The binder covers a mostly helical face of a UBX domain-containing protein from Methanomicrobia, where a hydrophobic patch is bordered by charged side chains. All structures and binding outcomes here are computed predictions, not measurements.

Target sequence: MGLSDQNLKESKNYRIMIDSEGIGHIRILRRINLRTLMEIFKDLYMELKKNPEKSPHMRIYVSPSIYEEMSDNMKYFHEFAVSCMDGTFELIIIS

Starting minibinder: LTPSDAMALLDFMLRNVPPRHFRPFLHITARLYRAARHGEEGFDPEEGFRQIEDPELRRLAERAFRRVFGEEGLRRIAREARAARRRRR

The two are predicted to dock like this:
Amino acid sequence: MGLSDQNLKESKNYRIMIDSEGIGHIRILRRINLRTLMEIFKDLYMELKKNPEKSPHMRIYVSPSIYEEMSDNMKYFHEFAVSCMDGTFELIIIS
Amino acid sequence: LTPSDAMALLDFMLRNVPPRHFRPFLHITARLYRAARHGEEGFDPEEGFRQIEDPELRRLAERAFRRVFGEEGLRRIAREARAARRRRR
Repeated sequence: MGLSDQNLKESKNYRIMIDSEGIGHIRILRRINLRTLMEIFKDLYMELKKNPEKSPHMRIYVSPSIYEEMSDNMKYFHEFAVSCMDGTFELIIIS
Repeated sequence: LTPSDAMALLDFMLRNVPPRHFRPFLHITARLYRAARHGEEGFDPEEGFRQIEDPELRRLAERAFRRVFGEEGLRRIAREARAARRRRR
């Protein structure tokens, strides 16, 4: 499937897109609560699942300072996401 | 057990679980998922539910797993967890 990058959802707090290789990306731009994080994770997974030829693969990007602000929420999210995605989930900490 | 099963558990949480229970719910589901799929923690669902001290959280976890997996699915998860425990011995 030859798709261009897609911007699925945008707000001042996060941006969700699927790139031309079919990898899902969530950029966290400002602190969000755990409900929102779980909702965008689920929504991206469900969108990626629509392509039957490719297993869902997802990356989440967060700065060190926002990671610290989200603290326990990010820790519990990461434990769950790693457990259920089996190596096709990556948490990337960037400046 | 599949990532789709995990998403169904997540959907249950978002719809039915009070926010104060989100973190422990995620932790319990991750543990049960790993036990069933990878044999980590030799933890079967019925023993896991009984170990939850908060009765509201226990009830929510039981409901979630039964809704997503059904009774047959729960028996399969328990069998897989017991087999994983035998391999670690």

The binder's first helix lays Met7, Leu10 and Leu14 along the target's Arg35 to Met46 stretch. Its second helix sets Leu26 against target Met38 and Phe80, and pairs Arg23 and Arg34 with target Asp72 and Glu79. Each design alters the running best, initially this starting binder, and every swap is in the binder.

## Design 1

Q: Does Arg37→His confer improved recognition of the target?

A: No; predicted recognition is unaffected. Neither side chain at this second-helix position touches the target steadily. Binder Tyr33 gains a hydrogen bond to the target's Cys84 backbone, without evident benefit, and the swap is dropped.

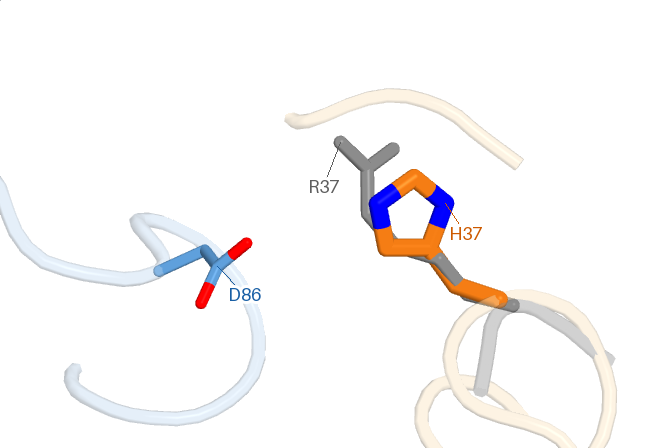
Arg37→His near target Asp86, with the old side chain gray, the new one orange and target residues blue. Dashes in these pictures mark polar contacts in a single prediction; the text follows the consensus of the predictions, so the two can differ.

## Design 2

Q: With Ala6→Asn and Leu26→Glu, is binding tightened or loosened?

A: Greatly loosened, by the look of the prediction, which cannot place the binder reliably. Binder Ala6 originally touches target Cys84, while Leu26 nestles among target Leu34, Met38, Tyr76 and Phe80. Burying a charge there is probably costly, though either swap could be responsible.

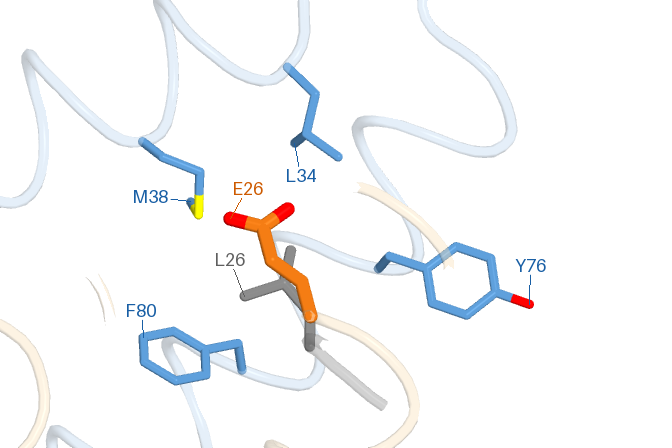
Leu26→Glu, overlaid on the earlier pose, with target Leu34, Met38, Tyr76 and Phe80.

## Design 3

Q: Does the variant with Ala6→Met and Arg37→Glu bind more tightly than the running best?

A: No, predicted binding is essentially unchanged. Methionine keeps target Cys84 and reaches Phe80, while position 37 stays disengaged. Lost packing by binder Leu26 and Tyr33 may offset the gain. Neither swap is kept.

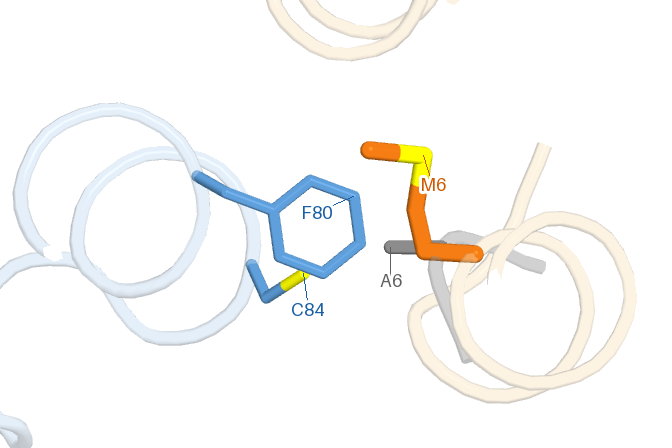
Ala6→Met beside target Phe80 and Cys84.

## Design 4

Q: Would the binder bind better or worse after Ala30→Lys?

A: Far worse, in the model. This second-helix alanine rests against target Glu79. Lysine adds a salt bridge to it and reaches target Phe80, Ser83 and Cys84, but binder Leu10, Arg23 and Leu26 lose some packing. The longer side chain may wedge the surfaces apart.

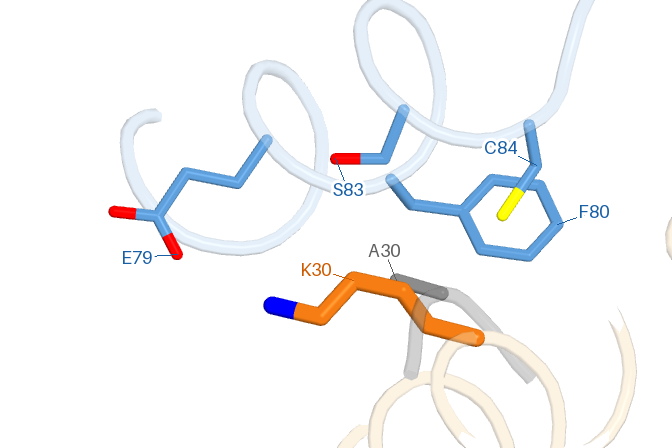
Ala30→Lys with target Glu79, Phe80, Ser83 and Cys84.

## Design 5

Q: Do Leu26→Thr and His27→Arg improve recognition of the target?

A: No, predicted recognition worsens sharply. Of leucine's hydrophobic partners, the smaller threonine retains only target Phe80. Arginine loses histidine's packing against target Tyr76 and its hydrogen bond to Glu79. Both losses plausibly matter, but this design cannot separate them.

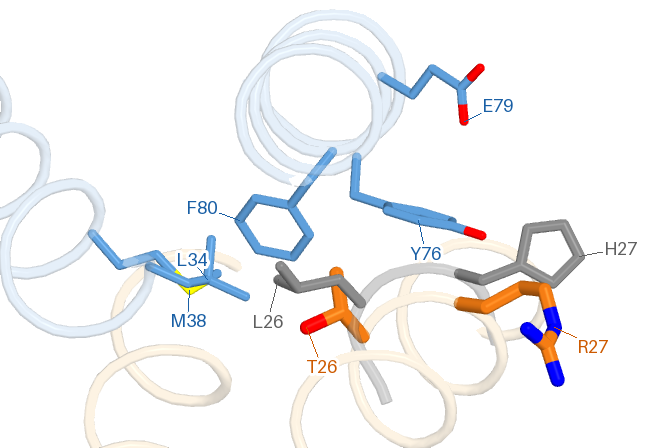
Leu26→Thr and His27→Arg with target Leu34, Met38, Tyr76, Glu79 and Phe80.

## Design 6

Q: With Arg23→Leu and Arg34→Leu, is binding tightened or loosened?

A: Much loosened, according to the prediction, and no trustworthy arrangement emerges. Leucines cannot reproduce the arginines' salt bridges to target Asp72 and Glu79, or their hydrogen bonds to Asn73 and Ser83. This polar border seems to need polar partners, although each swap's share is unknown.

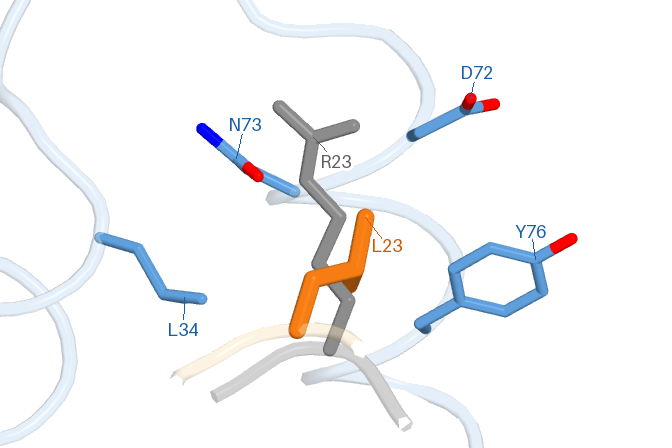
Arg23→Leu with target Leu34, Asp72, Asn73 and Tyr76.

## Design 7

Q: Does the Tyr33→Lys variant bind more tightly than the running best?

A: No; predicted binding is far weaker. Lysine still touches target Cys84 from the second helix, but binder Leu14 and Leu26 lose packing against target Arg35 and Tyr76, respectively. These modest changes do not fully explain so large a drop.

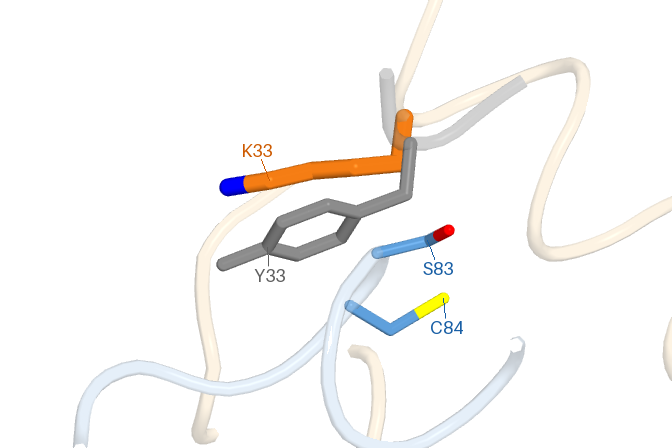
Tyr33→Lys beside target Ser83 and Cys84.

## Design 8

Q: Would the binder bind better or worse after His27→Tyr and Tyr33→Ile?

A: Neither; binding is expected to be similar. Binder Tyr27 keeps target Tyr76 but loses the Glu79 hydrogen bond, and binder Ile33 touches target Ser83 instead of Cys84. Uncharged replacements that still pack seem tolerable, though neither is carried forward.

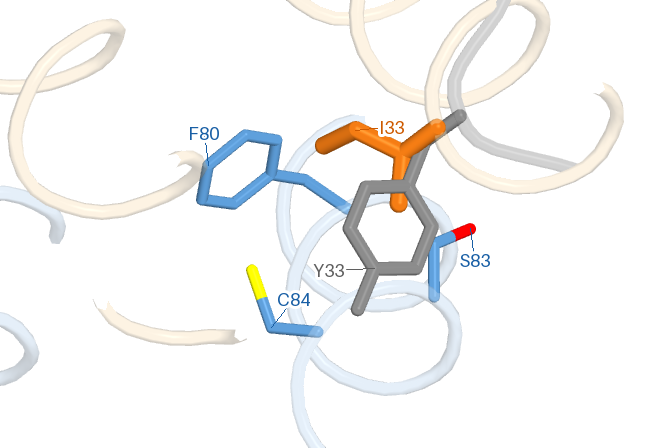
Tyr33→Ile with target Phe80, Ser83 and Cys84.

## Design 9

Q: Does His27→Arg alone confer improved recognition?

A: No, modelled recognition worsens. Arginine keeps target Tyr76 and forms a salt bridge with Glu79, yet binder Arg23, Leu26 and Ala30 lose packing, perhaps through crowding. The milder decline suggests that Leu26→Thr contributes to the loss in Design 5.

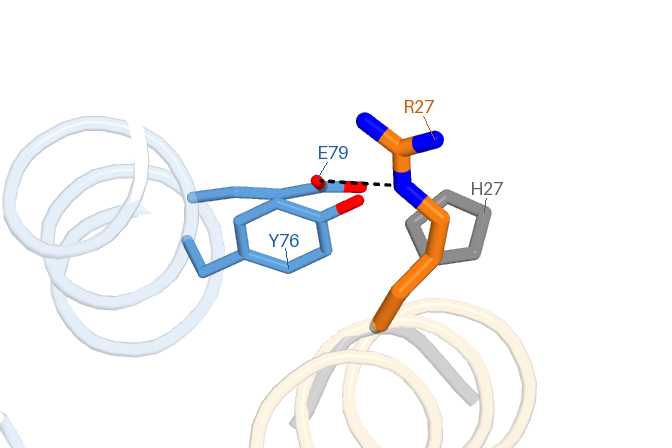
His27→Arg beside target Tyr76 and Glu79.

## Design 10

Q: With Ala6→Gln and Arg37→Glu, is binding tightened or loosened?

A: Severely loosened in the prediction, leaving the binder's placement uncertain. Since Design 3 tolerates Arg37→Glu, suspicion falls on glutamine, whose polar amide may suit alanine's spot against target Cys84 poorly.

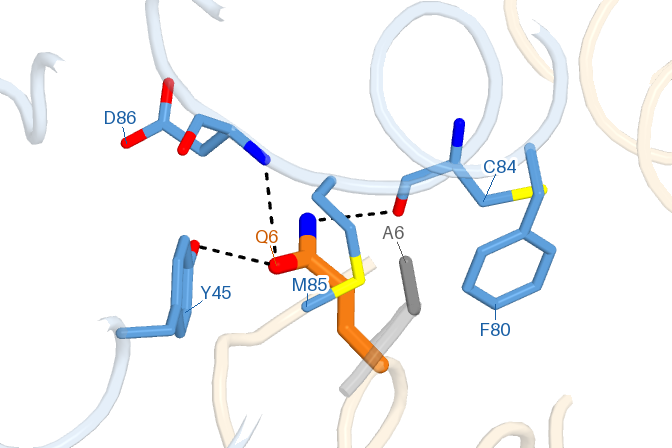
Ala6→Gln with target Tyr45, Phe80, Cys84, Met85 and Asp86.

## Design 11

Q: Does the Ala6→Asp variant bind more tightly than the running best?

A: No; computed binding is weaker. Aspartate keeps target Cys84 and hydrogen-bonds to Tyr45, while binder Pro3 reaches target Lys49. Partly burying a charge may cost more than these additions repay.

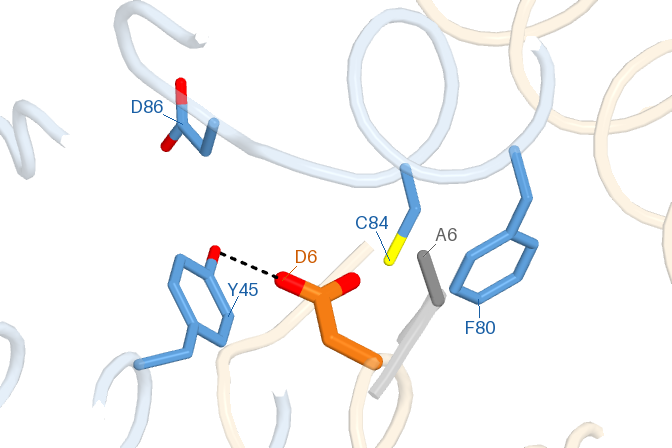
Ala6→Asp with target Tyr45, Phe80, Cys84 and Asp86.

## Design 12

Q: Would the binder bind better or worse after Arg23→Trp?

A: Much worse, the prediction suggests. Tryptophan still lies against target Tyr76 but gives up the Asp72 salt bridge and the Asn73 hydrogen bond. Aromatic bulk apparently cannot replace arginine's charged tip.

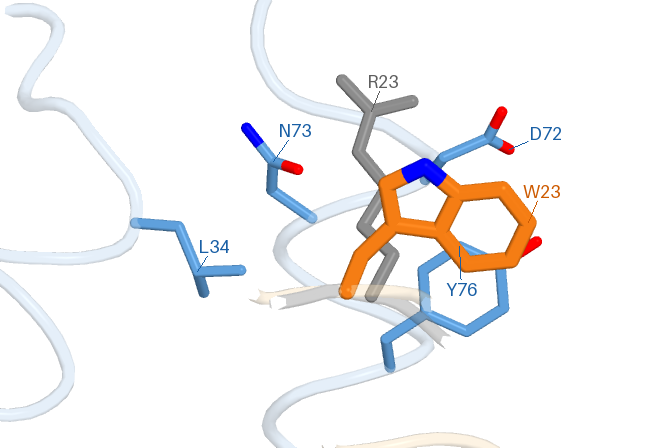
Arg23→Trp with target Leu34, Asp72, Asn73 and Tyr76.

## Design 13

Q: Does Leu10→His improve recognition of the target?

A: No, predicted recognition deteriorates badly, with no dependable model of the complex. Leucine sits among target Met38, Phe41, Lys42 and Phe80, a largely greasy hollow that probably suits neither histidine's polarity nor its flat ring.

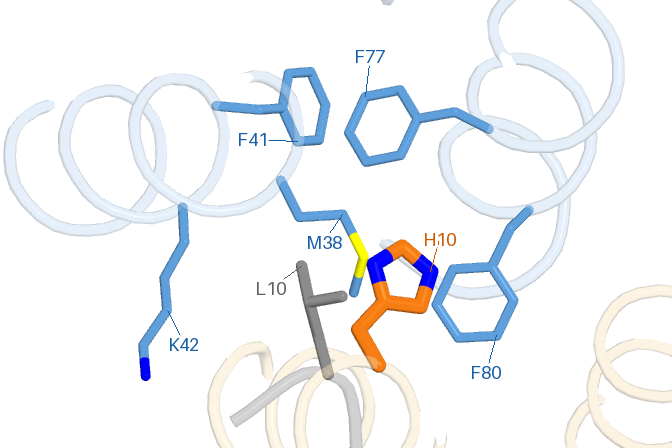
Leu10→His with target Met38, Phe41, Lys42, Phe77 and Phe80.

## Design 14

Q: With Leu10→Trp, is binding tightened or loosened?

A: Greatly loosened, by the look of the model, and again the binder finds no convincing position. Tryptophan is hydrophobic but likely too large for leucine's space between target Met38 and Phe80.

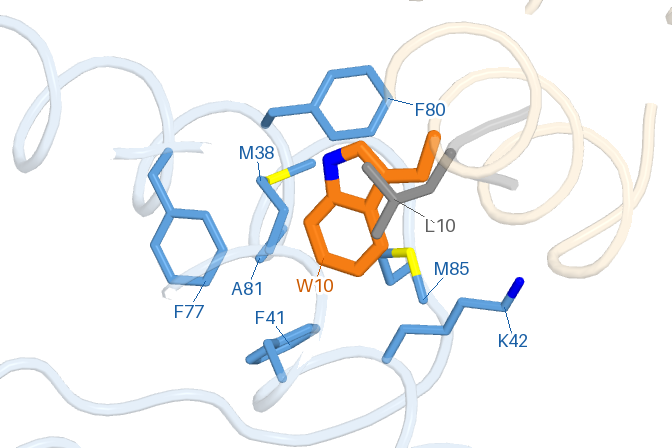
Leu10→Trp amid target residues including Met38, Phe41, Phe77 and Phe80.

## Design 15

Q: Does the Thr29→Ile variant bind more tightly than the running best?

A: Yes, it is predicted to bind more tightly. Threonine only grazes target Phe80 from the second helix, whereas isoleucine packs against it, probably because hydrocarbon suits the ring better than a hydroxyl does. Binder Ala6 also reaches that ring, though binder Leu10 and Leu26 lose target Lys42 and Tyr76, respectively. This becomes the running best.

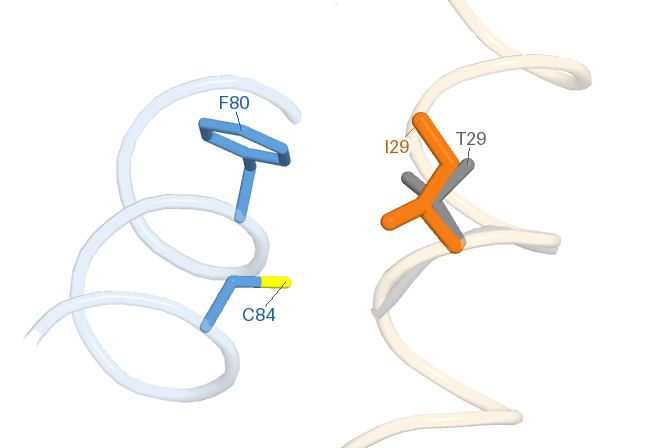
Thr29→Ile beside target Phe80 and Cys84.

## Design 16

Q: Would the binder bind better or worse after Ser4→Asp and His21→Phe?

A: Better, as modelled. Serine, early in the first helix, has no lasting target contact; aspartate hydrogen-bonds to target Tyr45, forms a salt bridge with Lys49 and packs against both. Binder Pro3 and Leu14 gain packing too. Position 21, in the second helix, stays disengaged, so aspartate is the likelier cause, though untested alone. Both swaps join Ile29 in the running best.

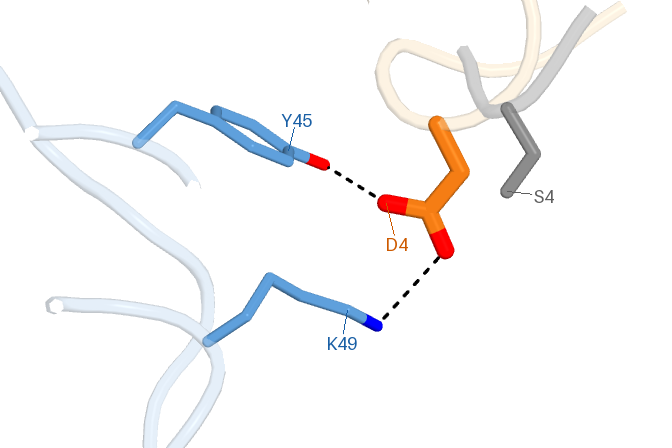
Ser4→Asp beside target Tyr45 and Lys49.

## Design 17

Q: Does Leu10→Tyr confer improved recognition?

A: No, predicted recognition is far poorer. Tyrosine keeps target Met38 and Phe80 and adds Phe77, but binder Asp4 loses its backbone hydrogen bond with target Tyr45 and its packing against Tyr45 and Lys49. The larger ring may displace the first helix.

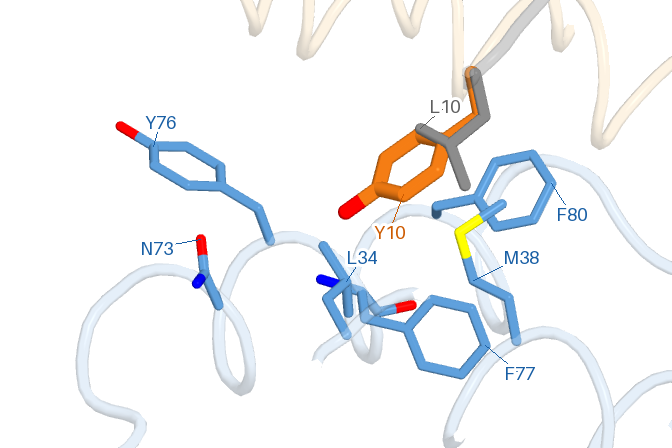
Leu10→Tyr, with the old binder overlaid on the new pose, near target Met38, Phe77 and Phe80.

## Design 18

Q: With Arg23→Gly and Leu26→His, is binding tightened or loosened?

A: Sharply loosened in the prediction, which yields no reliable placement. Glycine removes the side chain that holds target Asp72 and Asn73, while histidine brings polarity to the spot facing target Leu34, Met38 and Phe80. Either could account for the loss.

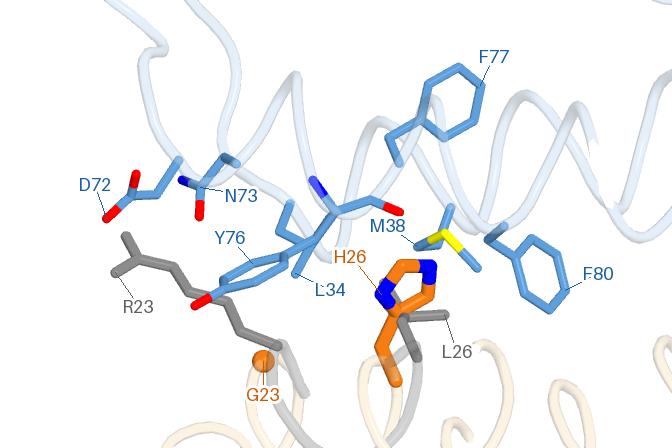
Arg23→Gly and Leu26→His with target residues including Leu34, Met38, Asp72, Asn73 and Phe80.

## Design 19

Q: Does the Ile29→Val variant bind more tightly than the running best?

A: No, computed binding is essentially unchanged. Valine also packs against target Phe80. Since it is about threonine's size, nonpolar character appears to matter more here than length. Isoleucine stays.

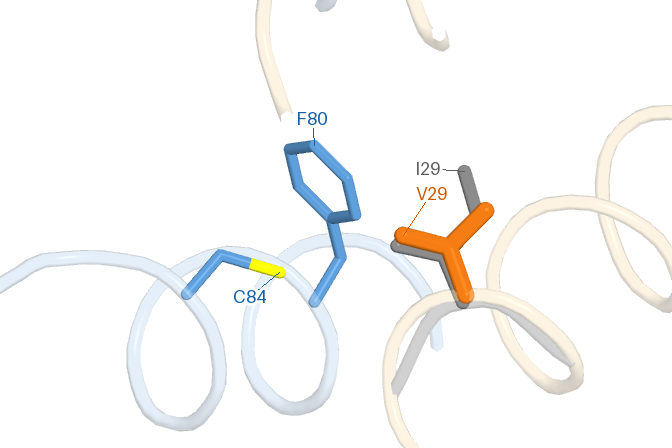
Ile29→Val beside target Phe80 and Cys84.

## What the target wants

The best design overall carries Ser4→Asp, His21→Phe and Thr29→Ile, and is predicted to bind far better than the start.

Final sequence: LTPDDAMALLDFMLRNVPPRFFRPFLHIIARLYRAARHGEEGFDPEEGFRQIEDPELRRLAERAFRRVFGEEGLRRIAREARAARRRRR

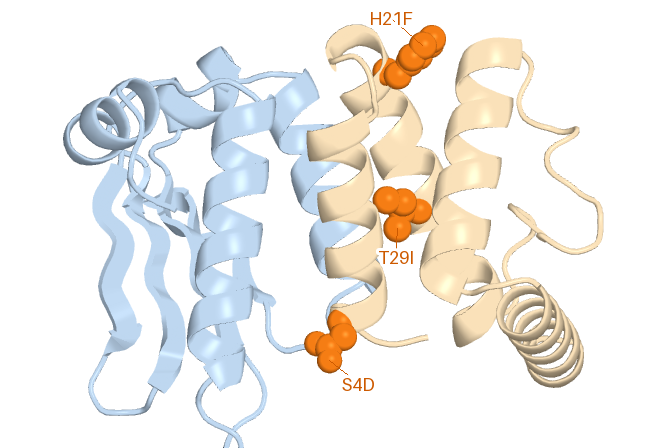
The final complex, with the target pale blue, the binder pale orange and the changed side chains as orange spheres.

The predictions favor a closely fitted hydrophobic core: binder Leu10 and Leu26 against target Met38 and Phe80, flanked by binder Met7 and Leu14, with isoleucine or valine at position 29. Around it they favor complementary charges, pairing binder Arg23 with target Asp72 and, less certainly, binder Arg34 and Asp4 with target Glu79 and Lys49. Binder position 6 appears to accept alanine or methionine, 27 histidine or tyrosine, and 33 tyrosine or isoleucine.

They disfavor rings at binder position 10, polar side chains at 6 and 26, lysine at 30 or 33, arginine at 27 and the loss of Arg23. Even a new salt bridge seems a poor trade when it disturbs the packing around it.